Engineer: The surface our nanobody covers is a mostly helical face of an anti-sigma factor antagonist from Actinomycetota, with exposed arginines beside a hydrophobic patch. Numbering runs sequentially along each chain, not by an antibody scheme.

The target is: MTGPTNDDSVTVDLDGDVIVVHGDIDMAGGPVLEAAMLQQEEQDPDGDRPLVIDLGDVSFIDSSGLRSLLGAGRRARARGSEVVLRRVGSEVARLLDITGTTSQFVIESHRG

The starting nanobody is: EVQLVESGGGLVQAGGSLRLSCVASGISFGDDIMAWYRQPPGNERDWVATIWDEEKFEADSVKGRFTVSRDNAKNTLYLQMNSLEPEDTATYYCWDISHEIWGQGTLVTVSS

Predicted starting complex, target first:
């Protein structure tokens, strides 16, 4: 399966303004997430709200996925906003921790 | 074969400065996420600094004293270390997160 509708392991949905990611954020999944982030960012160019990404169905992220998230973080700061990561699992938390990049995001681990 | 080689370590008096280098061979850094870690004698490796593109992140313990940088033309990662203290004594490692490769380390000893 190839092309814009094919997906080896990742999909991205919108729940209102929240980007909900299903699958792995890697070389294949990173671009899909990137496109969704850019689309949401275009709808809020003044940074009136944070970019919210729900990672509850994400069990794996690699360096290419991290680059996508870091790019979103940089763009959010340029707009005076932030990136909120919701329901961060252990593998995503580990990568952020070992790279020293956790502070680039607002981390929410559970609904409260 | 990808290799990372650190250099620039040595013995230095407290308050002094050193610049560490990490030269890659077999690849170009490109858009890789690169990091510096250090391992104090008898302790675990601690994160020191991370660089991606022009984004730089430093551990709180070294912020304001250490600066990570890169020179794409020389395929080299740097760590400028100022205001060194005995607690900075460690073997310093560079790490290419994208290729999952560590260097061999360079020893920094800071005497009082």
């Amino acid at each position: 399966m190839t092309g814009p509708t094919n997906d080896d392991s990742v999909t991205v949905d919108l729940d209102g303004d929240v980007i909900v990611v299903h699958g792995d954020i890697d070389m294949a999944g990173g671009p899909v997430l990137e496109a969704a982030m850019l689309q949401q960012e275009e709808q809020d160019p003044d940074g009136d709200r944070p970019l919210v990404i729900d990672l509850g169905d994400v069990s794996f992220i690699d360096s290419s996925g991290l680059r996508s998230l870091l790019g979103a973080g940089r763009r959010a700061r340029a707009r005076g906003s932030e990136v909120v990561l919701r329901r961060v699992g252990s593998e995503v938390a580990r990568l952020l921790d070992i790279t020293g990049t956790t502070s680039q995001f607002v981390i929410e681990s559970h609904r409260g | 074969e990808v290799q990372l080689v650190e250099s620039g370590g040595g013995l230095v008096q407290a308050g002094g400065s050193l610049r560490l280098s990490c030269v890659a061979s077999g690849i170009s850094f490109g858009d890789d996420i690169m990091a510096w870690y250090r391992q104090p004698p008898g302790n675990e490796r601690d994160w020191v600094a991370t660089i991606w593109d022009e984004e730089k992140f430093e551990a709180d313990s070294v912020k304001g004293r250490f600066t990570v940088s890169r020179d794409n033309a020389k395929n080299t990662l740097y760590l400028q270390m100022n205001s060194l203290e005995p607690e900075d004594t460690a073997t310093y490692y560079c790490w290419d997160i994208s290729h999952e490769i560590w260097g061999q380390g360079t020893l920094v000893t800071v005497s009082s």

What touches what?

Analyst: The binder's D31, D53 and E55 pair with the target's R67, R74 and R77, respectively. Its I33 and W52 lie against the helix carrying those arginines, while Y37, W47, T50, W95 and I97 meet the target's stretch from I98 to G100. All structures and outcomes here are computed, with nothing measured in an assay.

Engineer: Each candidate is compared with the incumbent, the best design so far. Take S98D in CDR3, where the serine hydrogen-bonds to the target's S63.

Analyst: Predicted affinity increases, and this candidate becomes the incumbent. Aspartate keeps the hydrogen bond and adds a salt bridge to the target's R67, which probably explains the gain.

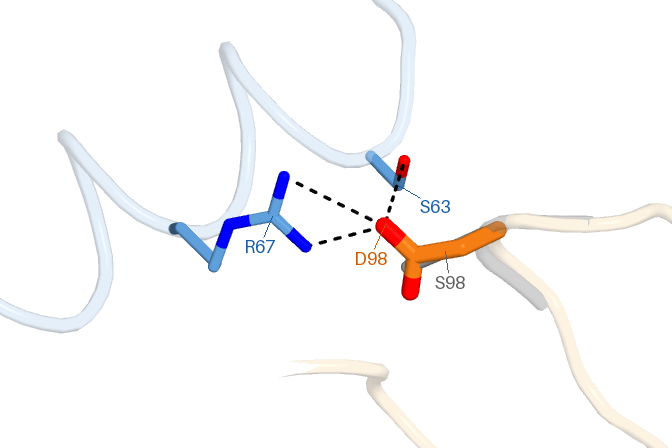
S98D beside the target's S63 and R67, with the old side chain gray, the new one orange and target residues blue. The close-ups each come from a single predicted structure, whose polar contacts are dashed; some don't hold up in repeat predictions, and the text doesn't count them.

Engineer: What about D98Q, replacing the aspartate that holds the target's S63 and R67?

Analyst: Predicted affinity is lower. Glutamine still bonds to S63 but is neutral and loses the salt bridge. Like the serine comparison, this suggests that charge matters here.

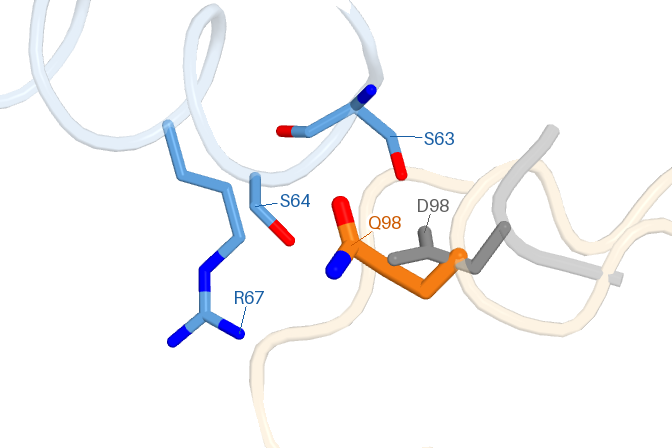
D98Q with the target's S63, S64 and R67.

Engineer: In CDR1, I33 rests against the target's L66 and R67. How does I33Y fare?

Analyst: It underperforms badly in silico. Tyrosine keeps both neighbors, reaches the target's S63 and L70, and hydrogen-bonds to the R67 backbone. The added contacts don't explain the result, though the ring may be too bulky to sit comfortably.

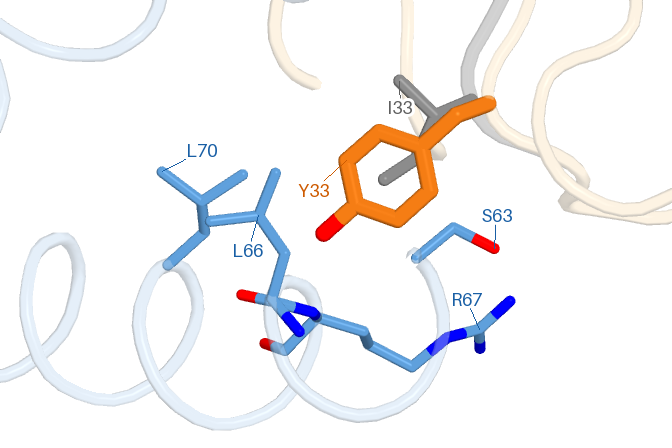
I33Y with the target's S63, L66, R67 and L70.

Engineer: And I33V, at that same spot against the target's L66 and R67?

Analyst: Predicted affinity decreases. Valine, one carbon smaller, touches R67 but no longer L66, so it probably leaves the space underfilled.

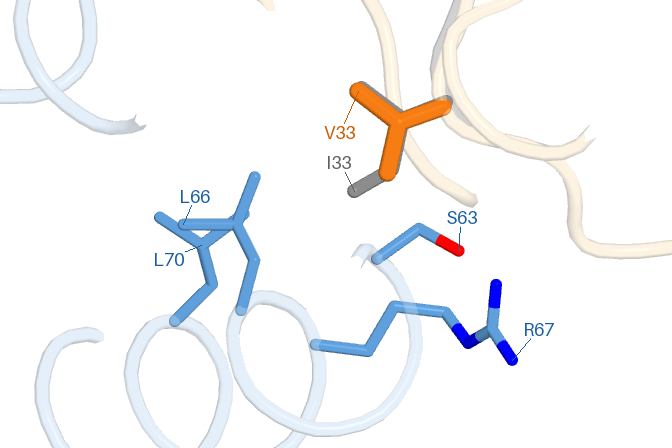
I33V with the target's S63, L66, R67 and L70.

Engineer: Consider I33L/F57Y/I97H. On the target, I33 contacts L66 and R67, F57 lies against T101 and Q104, and I97 touches T99.

Analyst: Together they are predicted to be harmful. Leucine trades R67 for T99, while tyrosine keeps the phenylalanine's partners. Histidine retains T99 and gains a backbone hydrogen bond with the target's S63, but the binder's W95 loses the target's I98. Disturbed packing is plausible, though no single mutation can be blamed.

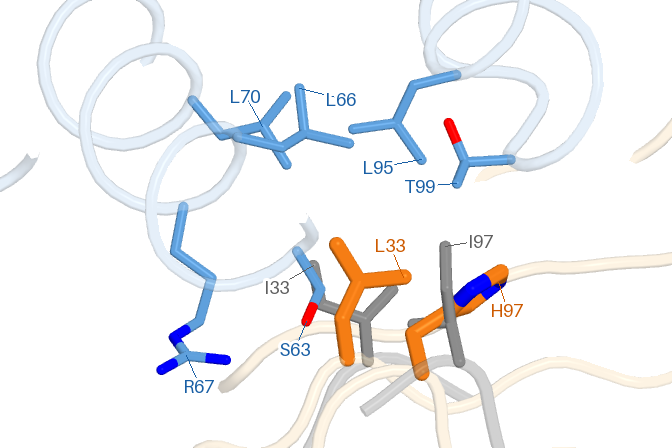
I33L and I97H with the target's S63, L66, R67, L70, L95 and T99.

Engineer: What of D31Q/F57Y/D98T? Both aspartates form salt bridges with the target's R67. D31 also has a backbone hydrogen bond there, D98 bonds to the target's S63, and F57 meets its T101 and Q104.

Analyst: Predicted affinity is much lower. Glutamine only grazes R67, threonine hardly reaches S63, and tyrosine keeps the existing contacts. Removing both acids around R67 is the likely cost, although the mutations aren't separated.

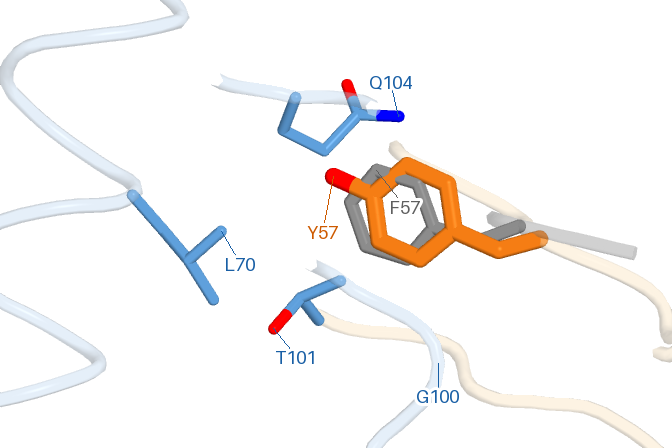
F57Y with the target's L70, G100, T101 and Q104.

Engineer: How about D32I/I33A/F57Y? D32 only brushes the target's R67, I33 contacts its L66 and R67, and F57 its T101 and Q104.

Analyst: Predicted affinity decreases sharply. Neither new CDR1 residue holds a steady contact, tyrosine keeps only Q104, and the binder shifts position. Its D53 and E100 gain salt bridges to the target's R67 and R94, but its D31 and E55 lose theirs to R67 and R77. Weakened CDR1 packing may let the interface slip.

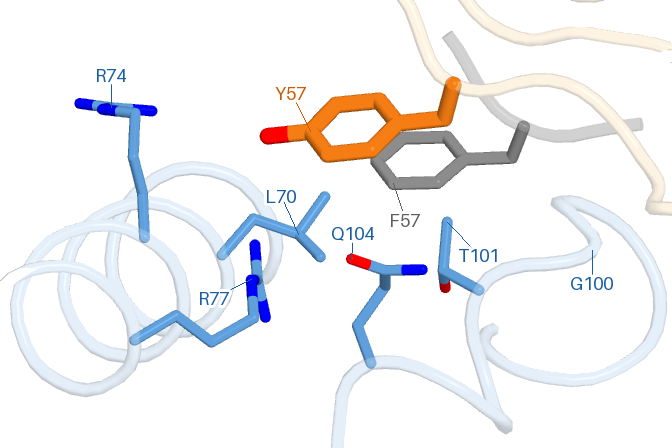
F57Y with the target's L70, R74, R77, G100, T101 and Q104.

Engineer: D31R reverses the charge of a residue that holds the target's R67 through a salt bridge and a backbone hydrogen bond. What happens?

Analyst: It underperforms the incumbent in silico. The backbone bond survives, but two positive charges now sit close together, and the binder's I33 loses contact with R67. Repulsion replacing attraction is the likely reason.

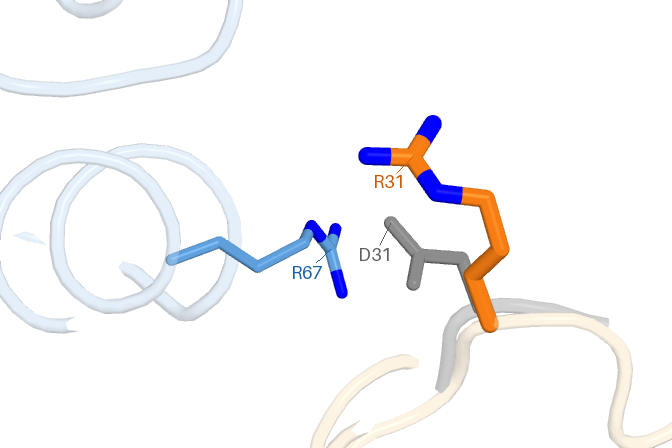
D31R with the target's R67.

Engineer: Back in CDR3, I97 leans on the target's T99. What does I97N do?

Analyst: This mutation is predicted to be harmful. Asparagine keeps T99 and hydrogen-bonds to the target's S63, while the binder's D98 loses its own bond to S63. The polar side chain seems to displace an interaction rather than add one.

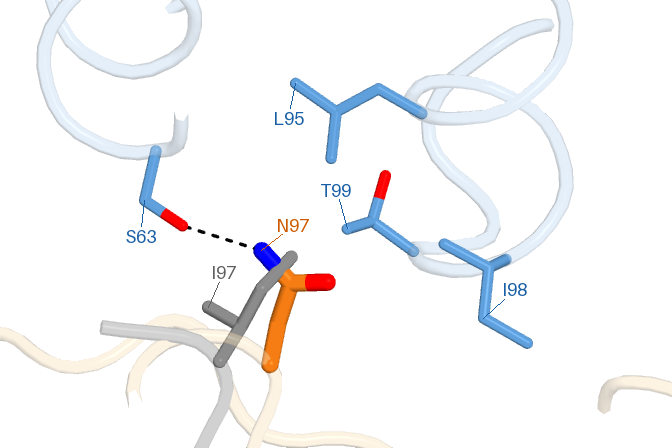
I97N with the target's S63, L95, I98 and T99.

Engineer: In CDR2, D53 forms a salt bridge with the target's R74. And with D53Y?

Analyst: Predicted affinity is far lower. Tyrosine makes only glancing contact with R74, so the binder apparently gives up a charge pair and gets little packing in return.

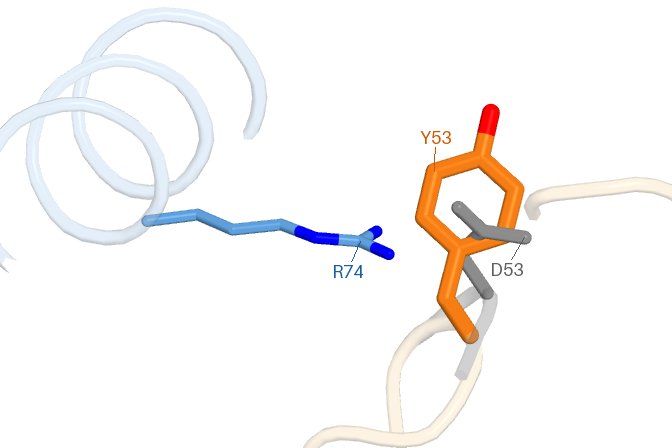
D53Y with the target's R74.

Engineer: How does I33P compare with the isoleucine lying against the target's L66 and R67?

Analyst: It is predicted to be very harmful. Proline scarcely touches R67, the binder's D31 loses its salt bridge, and its W52 loses the target's G71. Proline restricts the backbone and lacks an amide hydrogen, so it may distort the loop as well as shrink the contact.

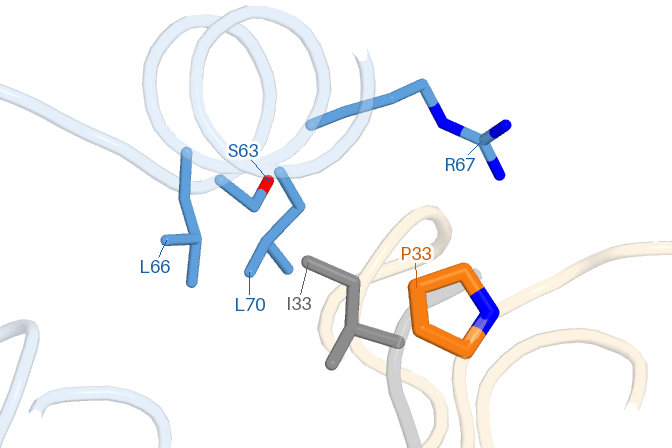
I33P with the target's S63, L66, R67 and L70.

Engineer: Take D31Q/I97W/D98S. The two aspartates pair with the target's R67, D98 also bonds to its S63, and I97 touches its T99.

Analyst: The candidate underperforms by a wide margin in silico. Tryptophan spreads across the target's L95, I98 and T99 and makes a backbone hydrogen bond with S63, but the binder's W95 loses that I98 contact. Serine hydrogen-bonds to R67, which glutamine hardly meets. Both salt bridges are gone again, a likely contributor, though tryptophan's share is unknown.

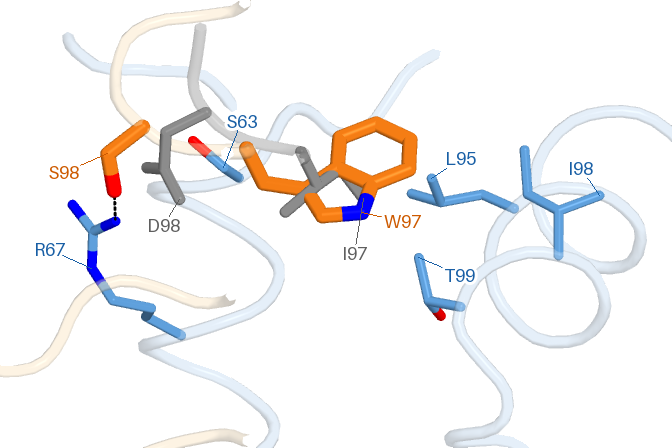
I97W and D98S with the target's S63, R67, L95, I98 and T99.

Engineer: What about F57V, replacing the CDR2 ring that lies against the target's T101 and Q104?

Analyst: Predicted affinity is higher, so V57 joins D98 in the incumbent. Valine only skims the target's G100, S103 and Q104. The binder's W52 gains Q104 while giving up the target's R67 and G71. The smaller neighbor may let tryptophan settle differently, but the contacts alone don't establish why that helps.

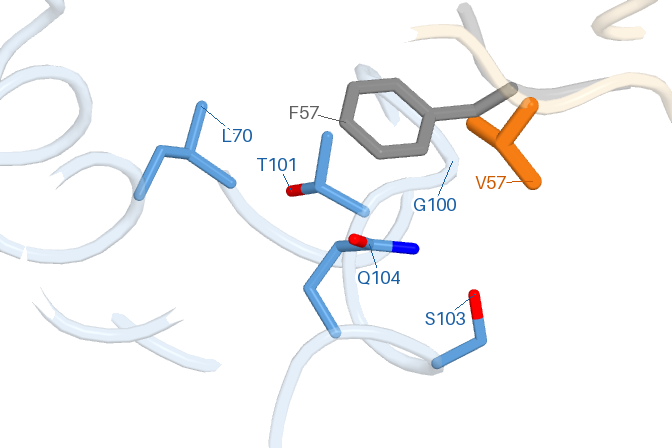
F57V with the target's L70, G100, T101, S103 and Q104.

Engineer: And I97L, changing the shape of the side chain on the target's T99?

Analyst: It is predicted to be harmless, with about the same affinity, and the incumbent stays. Leucine contacts the target's S63 and L95 instead, apparently an even exchange.

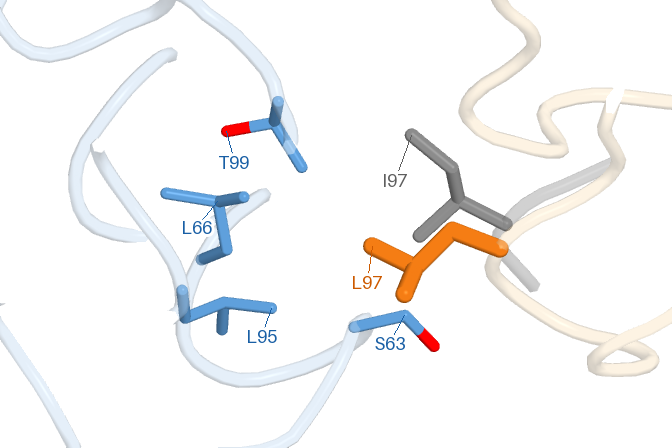
I97L with the target's S63, L66, L95 and T99.

Engineer: In CDR2, T50 hydrogen-bonds to the backbone of the target's T99. How does T50Q do?

Analyst: Predicted affinity decreases steeply. The modelled arrangement is too uncertain for its contacts to be trusted. Glutamine may be too long to make threonine's bond, but that is conjecture.

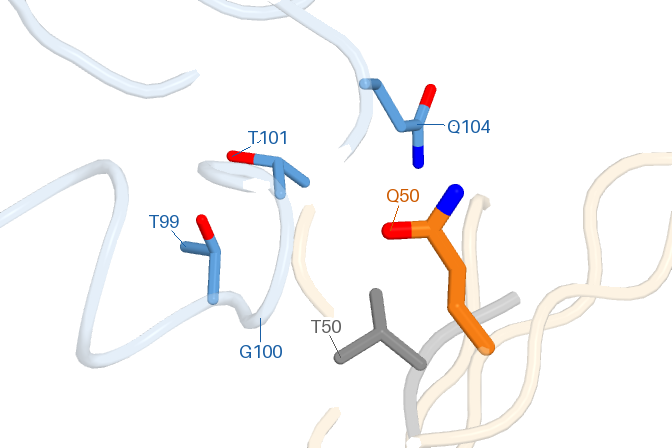
T50Q with the target's T99, G100, T101 and Q104.

Engineer: Consider W52M/E55W/W95V. On the target, W52 contacts L70 and Q104, E55 lies against R74 and pairs with R77, and W95 touches I98.

Analyst: This combination is predicted to be strongly harmful. Methionine meets R67 and L70, the new tryptophan meets L70 and Q104, and valine has no lasting contact. A salt bridge and two original aromatic contacts disappear together, and any of them could matter.

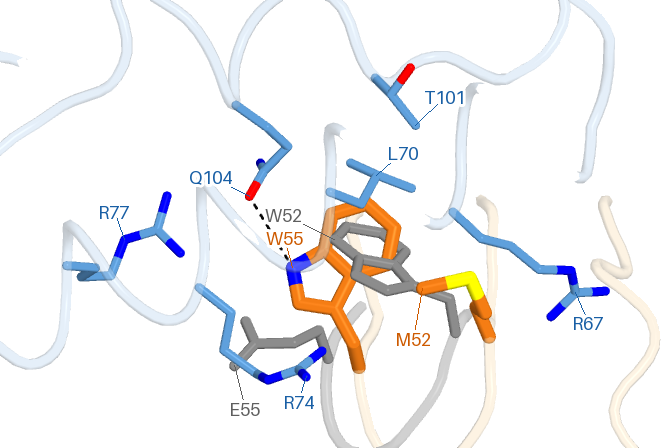
E55W and W52M with the target's R67, L70, R74, R77, T101 and Q104.

Engineer: What does T50I do in place of the threonine bonded to the target's T99 backbone?

Analyst: Predicted affinity is much lower. Isoleucine touches the target's T99 and T101 but has no hydroxyl to make the bond. Taken with the glutamine result, this suggests the position needs a side chain both short and polar.

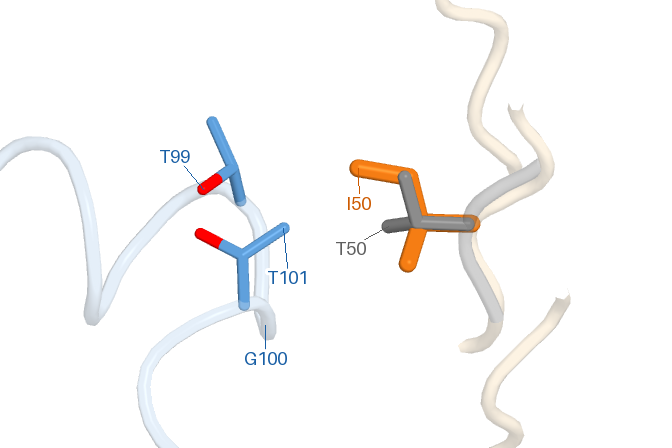
T50I with the target's T99, G100 and T101.

Engineer: How about S28N/W52I/I97V? S28 in CDR1 has no stable contact, W52 touches the target's L70 and Q104, and I97 its T99.

Analyst: It underperforms heavily in silico. Asparagine stays off the target, isoleucine meets R67 and L70, and valine keeps T99. Among other rearrangements, the binder's D53 gains a salt bridge to R67 while D98 loses its own. Both candidates replacing W52 fare poorly, hinting that its broad ring matters, but neither isolates it.

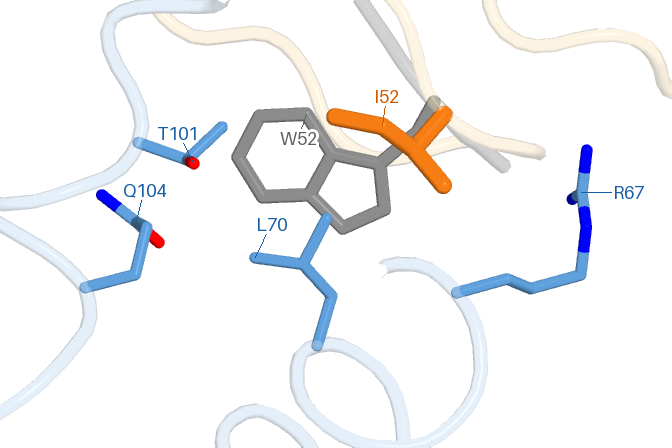
W52I with the target's R67, L70, T101 and Q104.

Engineer: And K56T/I97L/E100D? The binder's K56 in CDR2 and E100 in CDR3 make no steady contact, while I97 touches the target's T99.

Analyst: It outperforms the incumbent in silico, and all three mutations are kept. The binder's T56 and D100 remain off the target, L97 meets the target's S63 and L95, and the binder's W95 gains the target's T99. Since I97L alone changes little, the gain seems to involve one or both other mutations, perhaps through loop shape or charge. The contacts leave this unresolved.

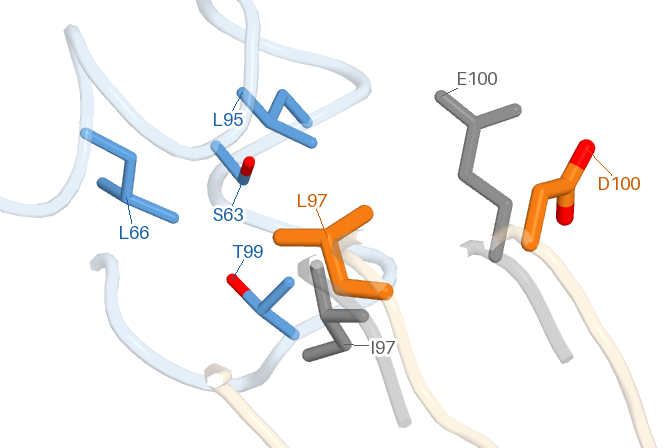
I97L and E100D with the target's S63, L66, L95 and T99.

Engineer: Which design comes out best overall?

Analyst: The one carrying K56T/F57V/I97L/S98D/E100D. Its predicted affinity is much higher than the starting nanobody's, and its interface is modelled with confidence.

Its sequence is: EVQLVESGGGLVQAGGSLRLSCVASGISFGDDIMAWYRQPPGNERDWVATIWDEETVEADSVKGRFTVSRDNAKNTLYLQMNSLEPEDTATYYCWDLDHDIWGQGTLVTVSS

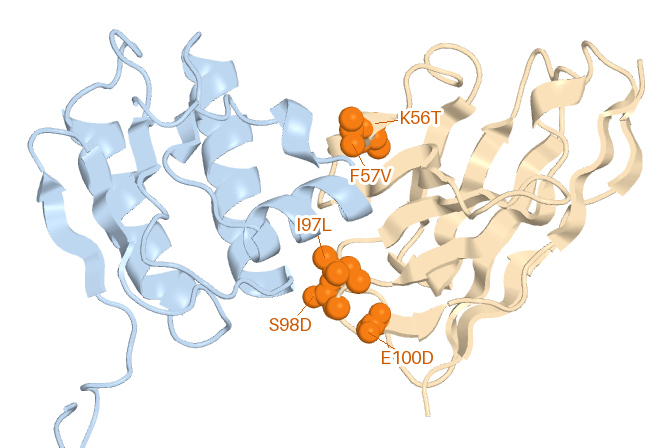
The whole final complex, with the target pale blue, the binder pale orange and side chains that differ from the start as orange spheres.

Engineer: So what does this target want from a binder?

Analyst: The predictions favor acids facing its arginines: the binder's D31 and D98 at R67, and E55 at R74 and R77. Keeping D53 is also favored over tyrosine, although its salt bridge is absent from the final model.

For packing, they favor the binder's I33 against the target's L66 and R67, and isoleucine or leucine at binder position 97. Less directly, they support W52 over the target's L70 and W95 on its I98 and T99. Valine is preferred to phenylalanine at binder position 57. The short, polar T50 bonds to the target's T99 backbone, with the framework's Y37 and W47 making backbone bonds alongside, though those two are never varied.

The predictions argue against neutralizing or reversing the acids near the target's R67, putting a ring, proline or smaller side chain at binder position 33, and replacing T50 with something longer or nonpolar. Added contacts alone are no assurance of higher predicted affinity.